Mutating a nanobody against a bacterial carboxypeptidase regulatory-like domain-containing protein

Target sequence: MRIFSLLVVLLLASFGCDSGPKLYDISGKVSFDGVPVAKGDITLRPEKTSTAPQGAMIKDGSFQMKANEGKYKVEIISTRLVPGKKGPMGEDAIEEFIPEKYNTKTTLSAEVKTTGKNELLFELTSKK

Starting nanobody: EVQLQESGGGLVQAGGSLRLSCAASGSTDGIYYTGWYRQAPGKQREVVAVIQRFGSTNYVDSVKGRFTISRDNAKNTVYLQMNSLKPEDTAVYYCNVKYYSGGPKSEWGKGTLVTVSS

Backbone model:
């Protein structure tokens, strides 16, 4: 009886019910004008309208996340202190410095694949 | 569309604390940026703290270590916790969001007054 119970458990485990959508590991690097983006957000917005966007924090020019297989529009947003500028109350100014062609009007895309490594590189520039 | 309601301003003595709230309603799923700004009398409006969709934050140097921006996604509300307040923090504080809704959009709150007395 104990041996048959073990065998039944092993058979159930072997069949696996992997019916849900798979998430794939993604890593990447982000720079702006050759400098790693210290803090920011990267969003992978699915080209299918019904799927929720996936995203991660960018830290020290790197990010890691999981996403479903497929094609995405990529949005990158970051802020920085304005060097040498102070506000009227003595505070440093903060600006959104990533051009809109990389976020609200993004030209960036990515594809998350089921095979191989999903390693993305975004070398953003202030140049037009 | 997104509507914003700010609250939590008031009069407080130096060294005191306040928490500002910015509650968003409407098409909030598209919000990717929320910022607290302030405008002192006779001055330009300027950013104080920002929080992005996935939690990246940034602060102007003068408030760093005293102010904390945070978000409660269940309430669609962004907070600014203001500690160790100084008279120099006296201003009207505004919430701003940037979001997608048929394209990029921005919305401002009406502002909440913070007065810090010495």
């Amino acid at each position: 009886m104990r041996i048959f119970s073990l065998l039944v458990v092993l058979l159930l485990a072997s069949f696996g019910c992997d019916s849900g959508p798979k998430l794939y590991d993604i890593s990447g690097k982000v720079s702006f004008d050759g400098v790693p983006v210290a803090k920011g957000d990267i969003t992978l917005r699915p080209e299918k309208t019904s799927t929720a966007p996936q995203g991660a924090m960018i830290k020290d020019g790197s990010f890691q996340m999981k996403a479903n297989e497929g094609k995405y529009k990529v949005e990158i947003i970051s802020t920085r202190l304005v060097p040498g500028k102070k506000g009227p109350m003595g505070e440093d100014a903060i600006e959104e410095f990533i051009p809109e062609k990389y976020n609200t009007k993004t030209t960036l895309s990515a594809e998350v694949k089921t095979t191989g490594k999903n390693e993305l590189l975004f070398e953003l520039t202030s140049k037009k | 569309e997104v509507q914003l309601q700010e609250s939590g301003g008031g009069l407080v003595q130096a060294g005191g604390s306040l928490r500002l709230s910015c509650a968003a309603s409407g098409s909030t799923d598209g919000i990717y940026y929320t910022g607290w700004y302030r405008q002192a009398p006779g001055k330009q409006r300027e950013v104080v703290a920002v929080i992005q969709r996935f939690g990246s934050t940034n602060y102007v140097d003068s408030v760093k270590g005293r102010f904390t921006i945070s978000r409660d996604n269940a309430k669609n509300t962004v907070y600014l916790q203001m500690n160790s307040l100084k008279p120099e923090d006296t201003a009207v504080y505004y919430c701003n969001v940037k979001y997608y809704s048929g394209g990029p959009k921005s919305e401002w709150g009406k502002g909440t007054l913070v007065t810090v007395s010495s």

The site on this bacterial protein consists mostly of strands, with neighboring loops and short helical stretches. The nanobody's CDR2 loop lies along target Lys39, Gly40 and Asp41, making backbone hydrogen bonds, and also reaches target Ile77 and Thr79. CDR1 touches target Ile77 and Glu96, the framework covers target Ile94, and CDR3 meets target Arg45, Glu75, Glu96 and Thr104.

Every structure and binding outcome described here is computed, not measured. Residues are numbered sequentially along each chain, not by an antibody scheme. Each mutant is made from the current lead and compared with it, beginning with the starting nanobody. Mutations are always in the binder.

1. What happens on changing Tyr32 to Ile, Val50 to Thr and Arg53 to Trp? Result: The mutant is predicted to bind far worse. In the lead, Tyr32 rests on target Ile77, Val50 touches target Thr79, and the Arg53 backbone bonds to target Asp41. The mutant cannot be placed reliably, so its contacts cannot show which change is responsible.

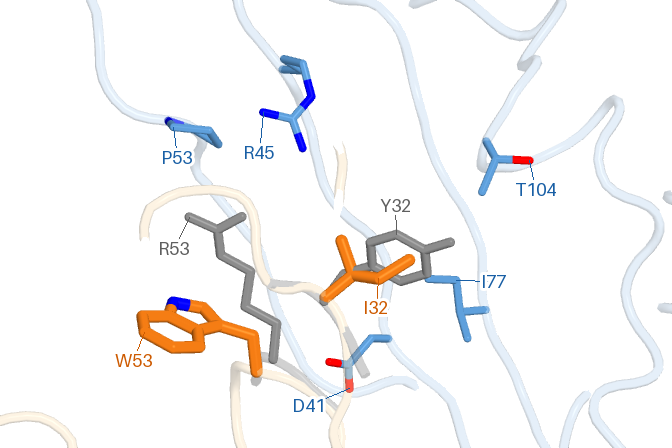
Arg53 to Trp and Tyr32 to Ile near target Asp41, Arg45 and Ile77, with old side chains gray, new ones orange and target residues blue. Dashes in these pictures mark polar contacts in a single prediction; some don't hold up in repeat predictions, and the text doesn't count them.

2. How does the combination of Tyr32 to Ile, Arg53 to Trp and Ser106 to Asn fare? Result: It is a far better predicted binder and becomes the current lead. Ile32 still touches target Ile77, Trp53 keeps the backbone bond to target Asp41, and position 106 makes no lasting contact either way. Binder Tyr33 gains contact with target Thr79, and the Val47 backbone bonds to target Asp92. Removing a positive charge near target Arg45 may help, but mutant 1 removes it too, so the contacts do not fully explain the difference.

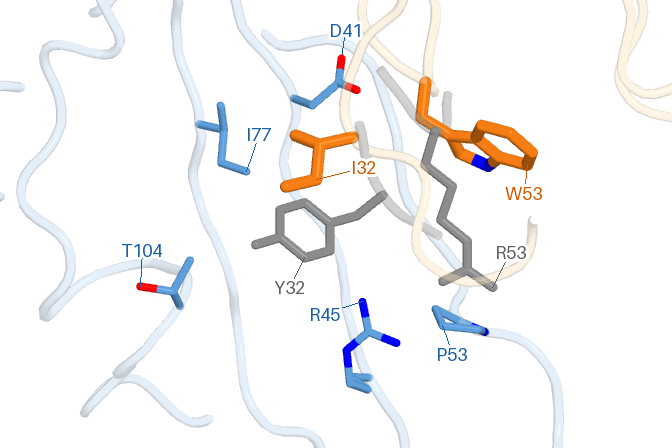
Arg53 to Trp and Tyr32 to Ile, with target Asp41, Arg45 and Ile77.

3. What follows from Ser56 to Tyr with Asn58 to Asp? Result: The modelled interaction gets much weaker. In the lead, Ser56 hydrogen-bonds to the backbone of target Gly40, and Asn58 to target Thr79. No dependable pose emerges for the mutant; a bulky ring may crowd the strand, and aspartate lacks the amide's hydrogen-bond donor.

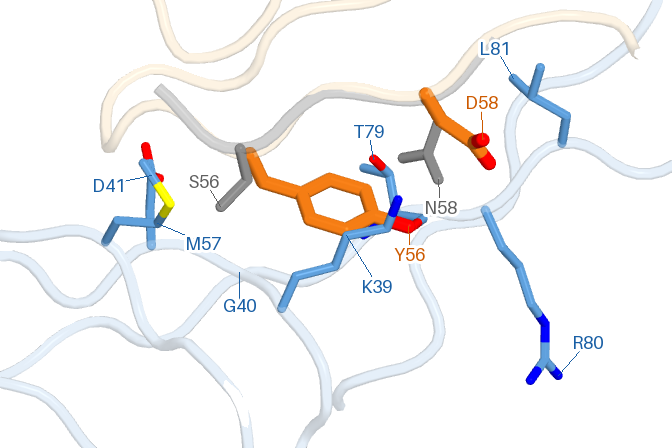
Ser56 to Tyr and Asn58 to Asp, with target Lys39, Gly40 and Thr79.

4. What about Tyr33 to Lys, Ser56 to Thr and Thr57 to Ser? Result: Predicted binding is far worse. The lead's Tyr33 spans target Thr79, Ile94 and Glu96, while Ser56 and Thr57 hold target Gly40 and Lys39. Lysine could in principle pair with the glutamate, but probably replaces the ring's broad surface poorly. The mutant's placement is too uncertain to confirm this.

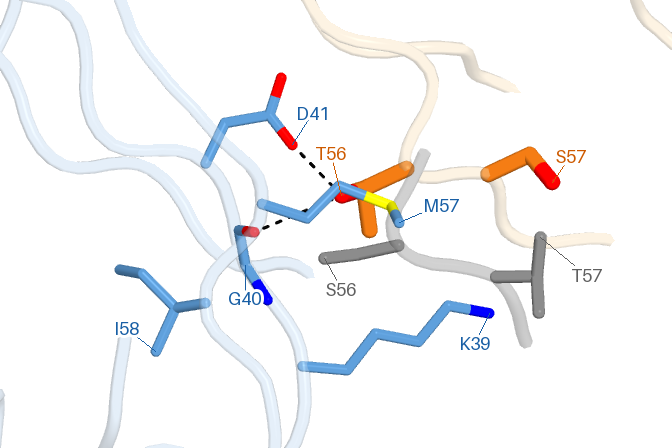
Ser56 to Thr and Thr57 to Ser beside target Lys39, Gly40 and Met57.

5. How does Tyr33 to Met with Asn58 to Asp compare? Result: This is a much poorer predicted binder. Met33 keeps contact with target Thr79 and Ile94 but loses Glu96. Asp58 forms a salt bridge with target Lys39 and bonds to the backbone of target Leu81, giving up the hydrogen bonds to target Thr79. Binder Gln52 also loses its bond to that threonine's backbone, so the new charge pair apparently fails to repay the losses.

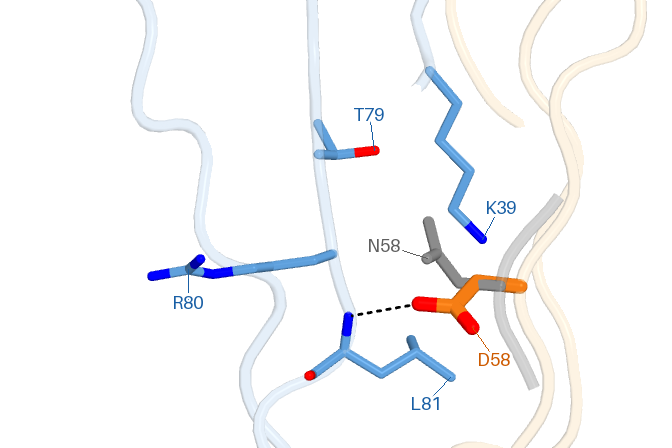
Asn58 to Asp among target Lys39, Thr79 and Leu81.

6. What is the effect of Gln52 to Lys and Trp53 to Phe? Result: The mutant is predicted to bind much worse. Phe53 preserves the backbone bond to target Asp41. Lys52 still bonds to the side chain of target Thr79, but loses glutamine's bonds to the target backbone at Ile77 and Thr79. An amide, which both donates and accepts hydrogen bonds, seems better matched to this strand.

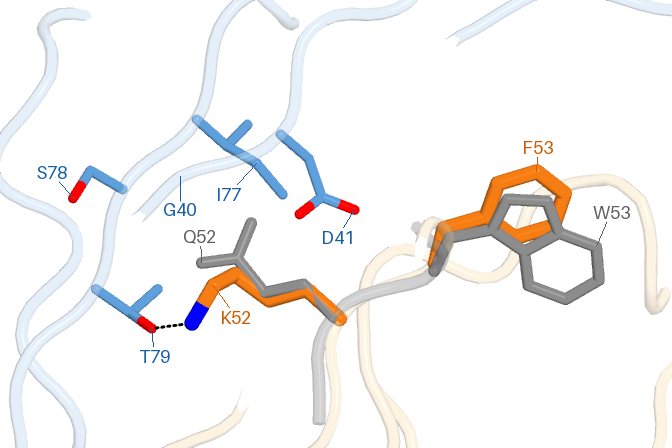
Gln52 to Lys and Trp53 to Phe, with target Asp41, Ile77 and Thr79.

7. What do Val50 to Thr and Tyr100 to Arg do together? Result: The modelled interaction gets stronger, making this the current lead. Thr50 touches target Ile94 as valine does. Arg100 keeps contact with target Thr104 and adds a salt bridge to target Glu75. That pairing plausibly outweighs the nearby positive charge of target Arg45 and the loss of hydrogen bonds elsewhere, to target Glu96 and Asp92.

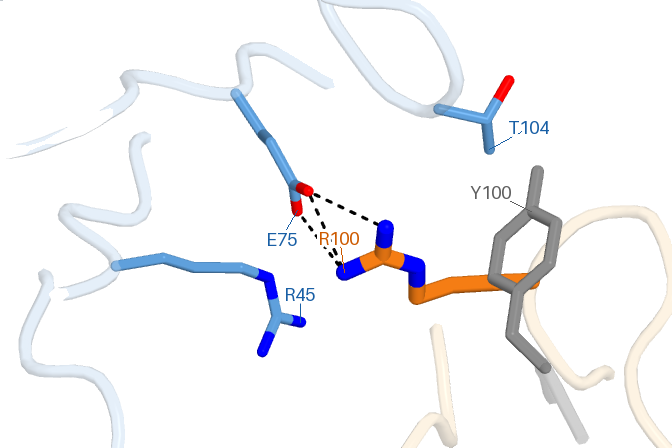
Tyr100 to Arg, with target Arg45, Glu75 and Thr104.

8. What comes of Phe54 to Tyr, Lys98 to Leu and Arg100 to Leu? Result: The mutant is a far poorer predicted binder, with no trustworthy pose. The lead's Phe54 lies against target Asp41, Gly55 and Ala56, and Lys98 only grazes target Glu96. Leu100 cannot form the salt bridge to target Glu75, a likely cost that cannot be separated from the other changes.

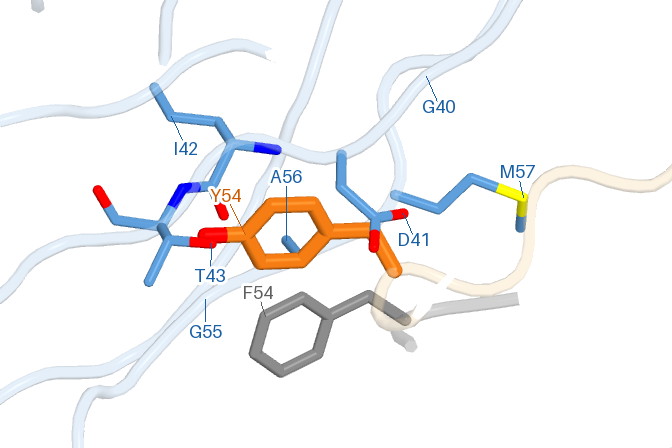
Phe54 to Tyr near target Asp41, Gly55 and Ala56.

9. How does the lead respond to Ser56 to Phe and Lys98 to Gln? Result: Its modelled interaction becomes far weaker, and the binding arrangement is unresolved. Lys98 has only marginal contact with target Glu96, whereas Ser56 nestles among target Lys39, Gly40 and Met57. Phenylalanine needs more room and cannot supply serine's hydrogen bond, which makes it the likelier cause.

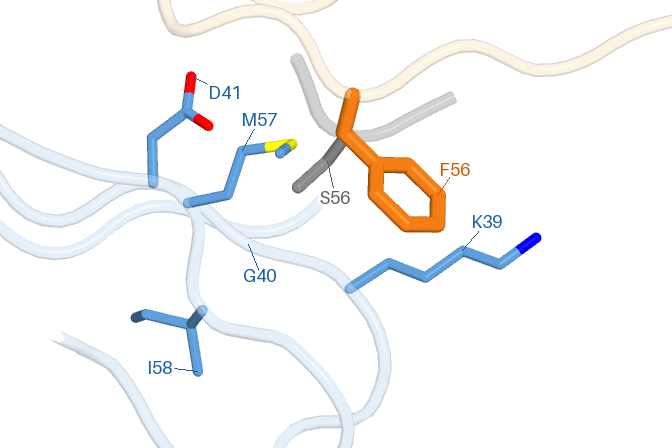
Ser56 to Phe beside target Lys39, Gly40 and Met57.

10. What happens with Tyr59 to Lys, Arg100 to Ser and Ser101 to Asp? Result: This mutant is predicted to bind far worse. Ser100 loses the salt bridge to target Glu75 and only brushes target Asn103 and Thr104. Asp101 leaves target Thr104, and Lys59 loses a faint contact with target Leu81. A looser CDR3 attachment is the probable explanation.

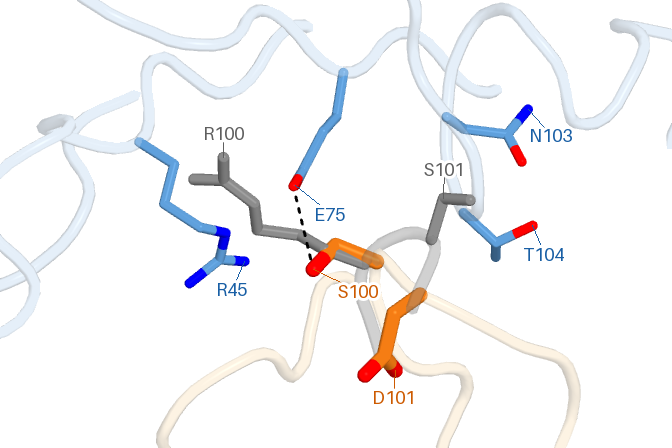
Arg100 to Ser and Ser101 to Asp, with target Glu75, Asn103 and Thr104.

11. How do Ser56 to Asn and Asn96 to Phe fare? Result: The mutant is predicted to bind better and becomes the current lead. Asn56 keeps the hydrogen bond to the target backbone at Gly40 and adds one at Ile58, bridging two strands. Phe96 rests against target Glu91, where Asn96 merely skims target Met89. Binder Asp29 also gains a salt bridge to target Arg45, although Gln52 loses its bond to the backbone of target Ile77. Either mutation, or both, could account for the gain.

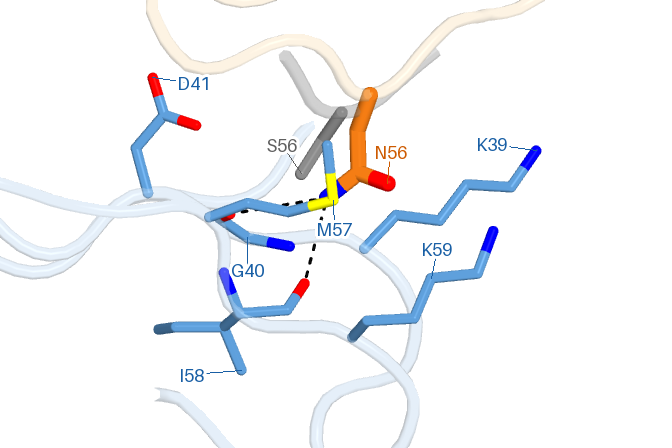
Ser56 to Asn among target Lys39, Gly40, Met57 and Ile58.

12. What about Phe54 to Tyr with Asn56 to Leu? Result: The modelled interaction gets much weaker. Tyr54 retains most of the ring's contacts, trading target Met57 for Gln54. Leu56 still touches target Lys39 and Met57 but cannot bond to the target backbone at Gly40 and Ile58. Because leucine and asparagine are similar in size, polarity may be what matters, though the added hydroxyl at 54 could also hurt.

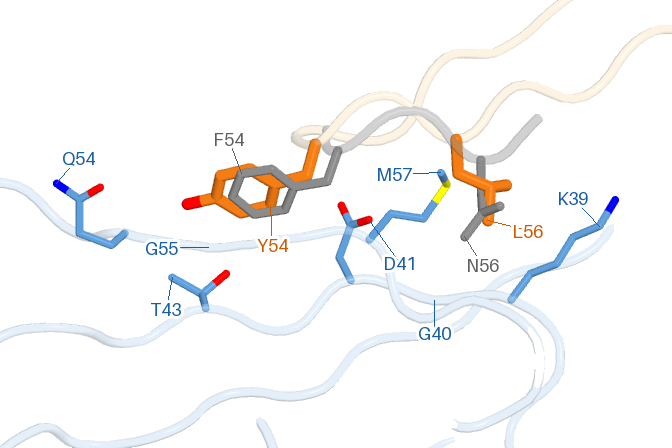
Phe54 to Tyr and Asn56 to Leu, with target Gly40, Asp41, Gln54 and Met57.

13. What follows from Tyr33 to Asp and Phe54 to Val? Result: Predicted binding is much worse, and no reliable pose is found. In the lead, Tyr33 covers target Thr79 and Ile94, while Phe54 covers target Asp41 and Gly55 through Met57. Smaller side chains probably leave these surfaces exposed, and Asp33 may be repelled by target Glu96.

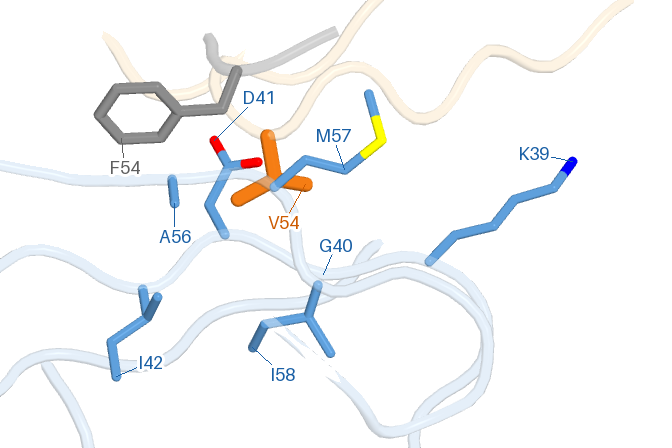
Phe54 to Val near target Asp41, Ala56 and Met57.

14. What is the effect of Tyr33 to Glu and Gln52 to Phe? Result: A far poorer predicted binder emerges. Neither new side chain holds a steady contact, so the Tyr33 packing on target Thr79 and Ile94 disappears, along with the Gln52 hydrogen bonds to target Asp41 and Thr79. The nanobody shifts, and a new salt bridge from Arg100 to target Glu96 apparently cannot compensate.

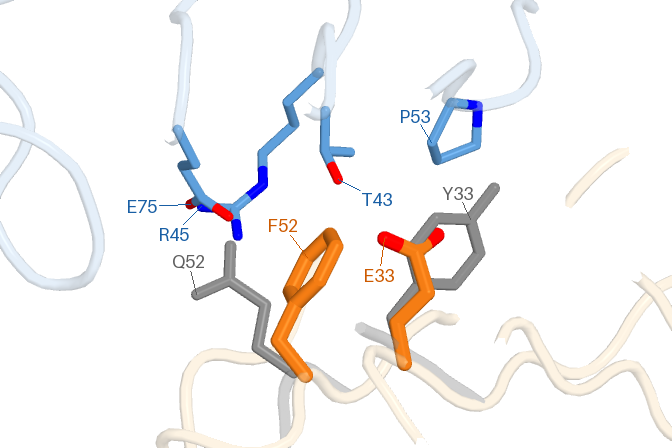
Gln52 to Phe and Tyr33 to Glu, with target Thr43, Arg45 and Glu75.

15. How does Gly55 to Arg with Arg100 to Asn compare? Result: It is predicted to bind far worse. Binder Arg55, like the glycine, hardly reaches the target. Asn100 bonds to the backbone of target Thr104 but gives up the salt bridge to target Glu75, and binder Asp29 loses its own to target Arg45. These losses, with fewer hydrogen bonds from Gln52, seem to outweigh new bonds to target Glu96 and Asp92.

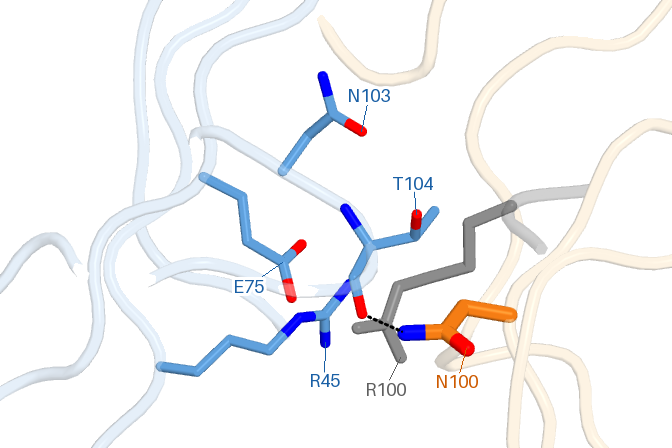
Arg100 to Asn, with target Arg45, Glu75 and Thr104.

16. What do Phe54 to Pro and Ser101 to Val do? Result: They make the modelled interaction far weaker and leave the pose uncertain. The lead's Phe54 bonds through its backbone to target Asp41, and Ser101 touches target Thr104. Proline has neither an aromatic ring nor a backbone NH, so it may disrupt both packing and hydrogen bonding.

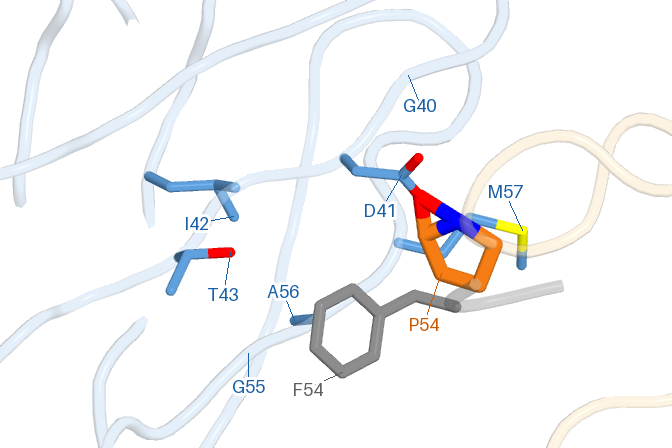
Phe54 to Pro beside target Asp41, Gly55 and Ala56.

17. What comes of Phe54 to Tyr and Arg100 to Tyr? Result: This is a much poorer predicted binder, without a dependable placement. Restoring Tyr100 removes the charge that pairs with target Glu75. Earlier leads dock with that tyrosine, however, so Tyr54 is also suspect: its hydroxyl may fit badly where phenylalanine meets target Gly55 and Ala56.

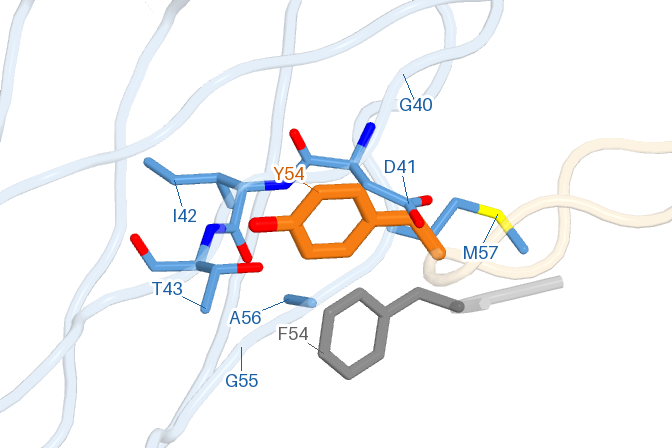
Phe54 to Tyr, with target Asp41, Thr43, Gly55 and Ala56.

18. What happens on changing Asp29 to Trp, Tyr33 to Leu and Gly55 to Phe? Result: The mutant is predicted to bind much worse. Trp29 cannot keep the salt bridge to target Arg45, Leu33 replaces the ring on target Thr79 and Ile94, and Phe55 adds bulk near target Met57. With no reliable pose, the cause remains open.

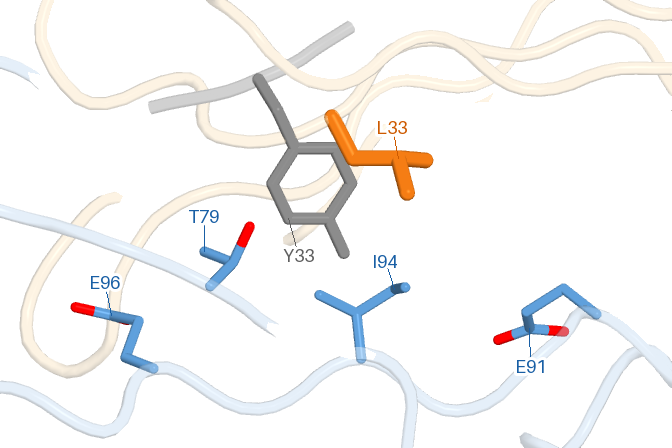
Tyr33 to Leu near target Thr79, Ile94 and Glu96.

The best design overall is mutant 11, a far better predicted binder than the starting nanobody, with a confidently modelled interface. It carries Tyr32 to Ile, Val50 to Thr, Arg53 to Trp, Ser56 to Asn, Asn96 to Phe, Tyr100 to Arg and Ser106 to Asn.

Final sequence: EVQLQESGGGLVQAGGSLRLSCAASGSTDGIIYTGWYRQAPGKQREVVATIQWFGNTNYVDSVKGRFTISRDNAKNTVYLQMNSLKPEDTAVYYCFVKYRSGGPKNEWGKGTLVTVSS

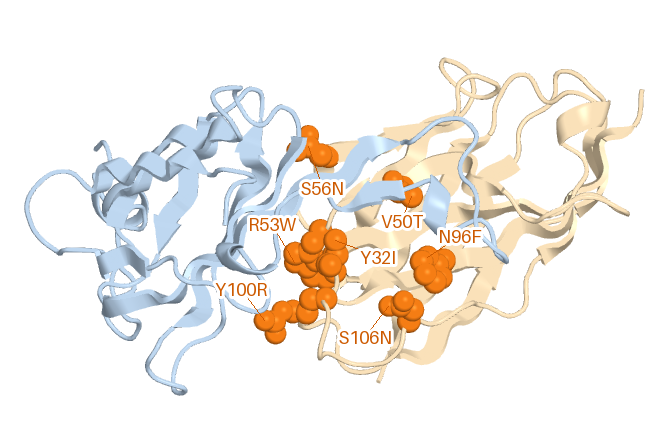
The whole final complex, with the target pale blue, the binder pale orange and side chains that differ from the start as orange spheres.

Every mutant combines changes, so preferences at single positions are inferences. The predictions favor a CDR2 that hydrogen-bonds to the target's strands through neutral amides: Gln52 to target Asp41 and Thr79, Asn56 to the target backbone at Gly40 and Ile58, and Asn58 to target Thr79. Serine also serves at 56. Around these bonds they favor aromatic packing, with Tyr33 on target Thr79 and Ile94, and Phe54 on target Gly55 through Met57. Binder Ile32, Val47 and Phe96 extend the packing. At the charged edge they favor complementary pairs: binder Arg100 with target Glu75, binder Asp29 with target Arg45, and binder Lys98 with target Glu96.

The predictions argue against giving up the ring at binder position 33, replacing Phe54 even with tyrosine, putting bulky or hydrophobic side chains at 56, exchanging the amides at 52 and 58, or removing the positive charge at 100. On this target, they favor adding a salt bridge only where the central packing and the hydrogen bonds to the strands survive.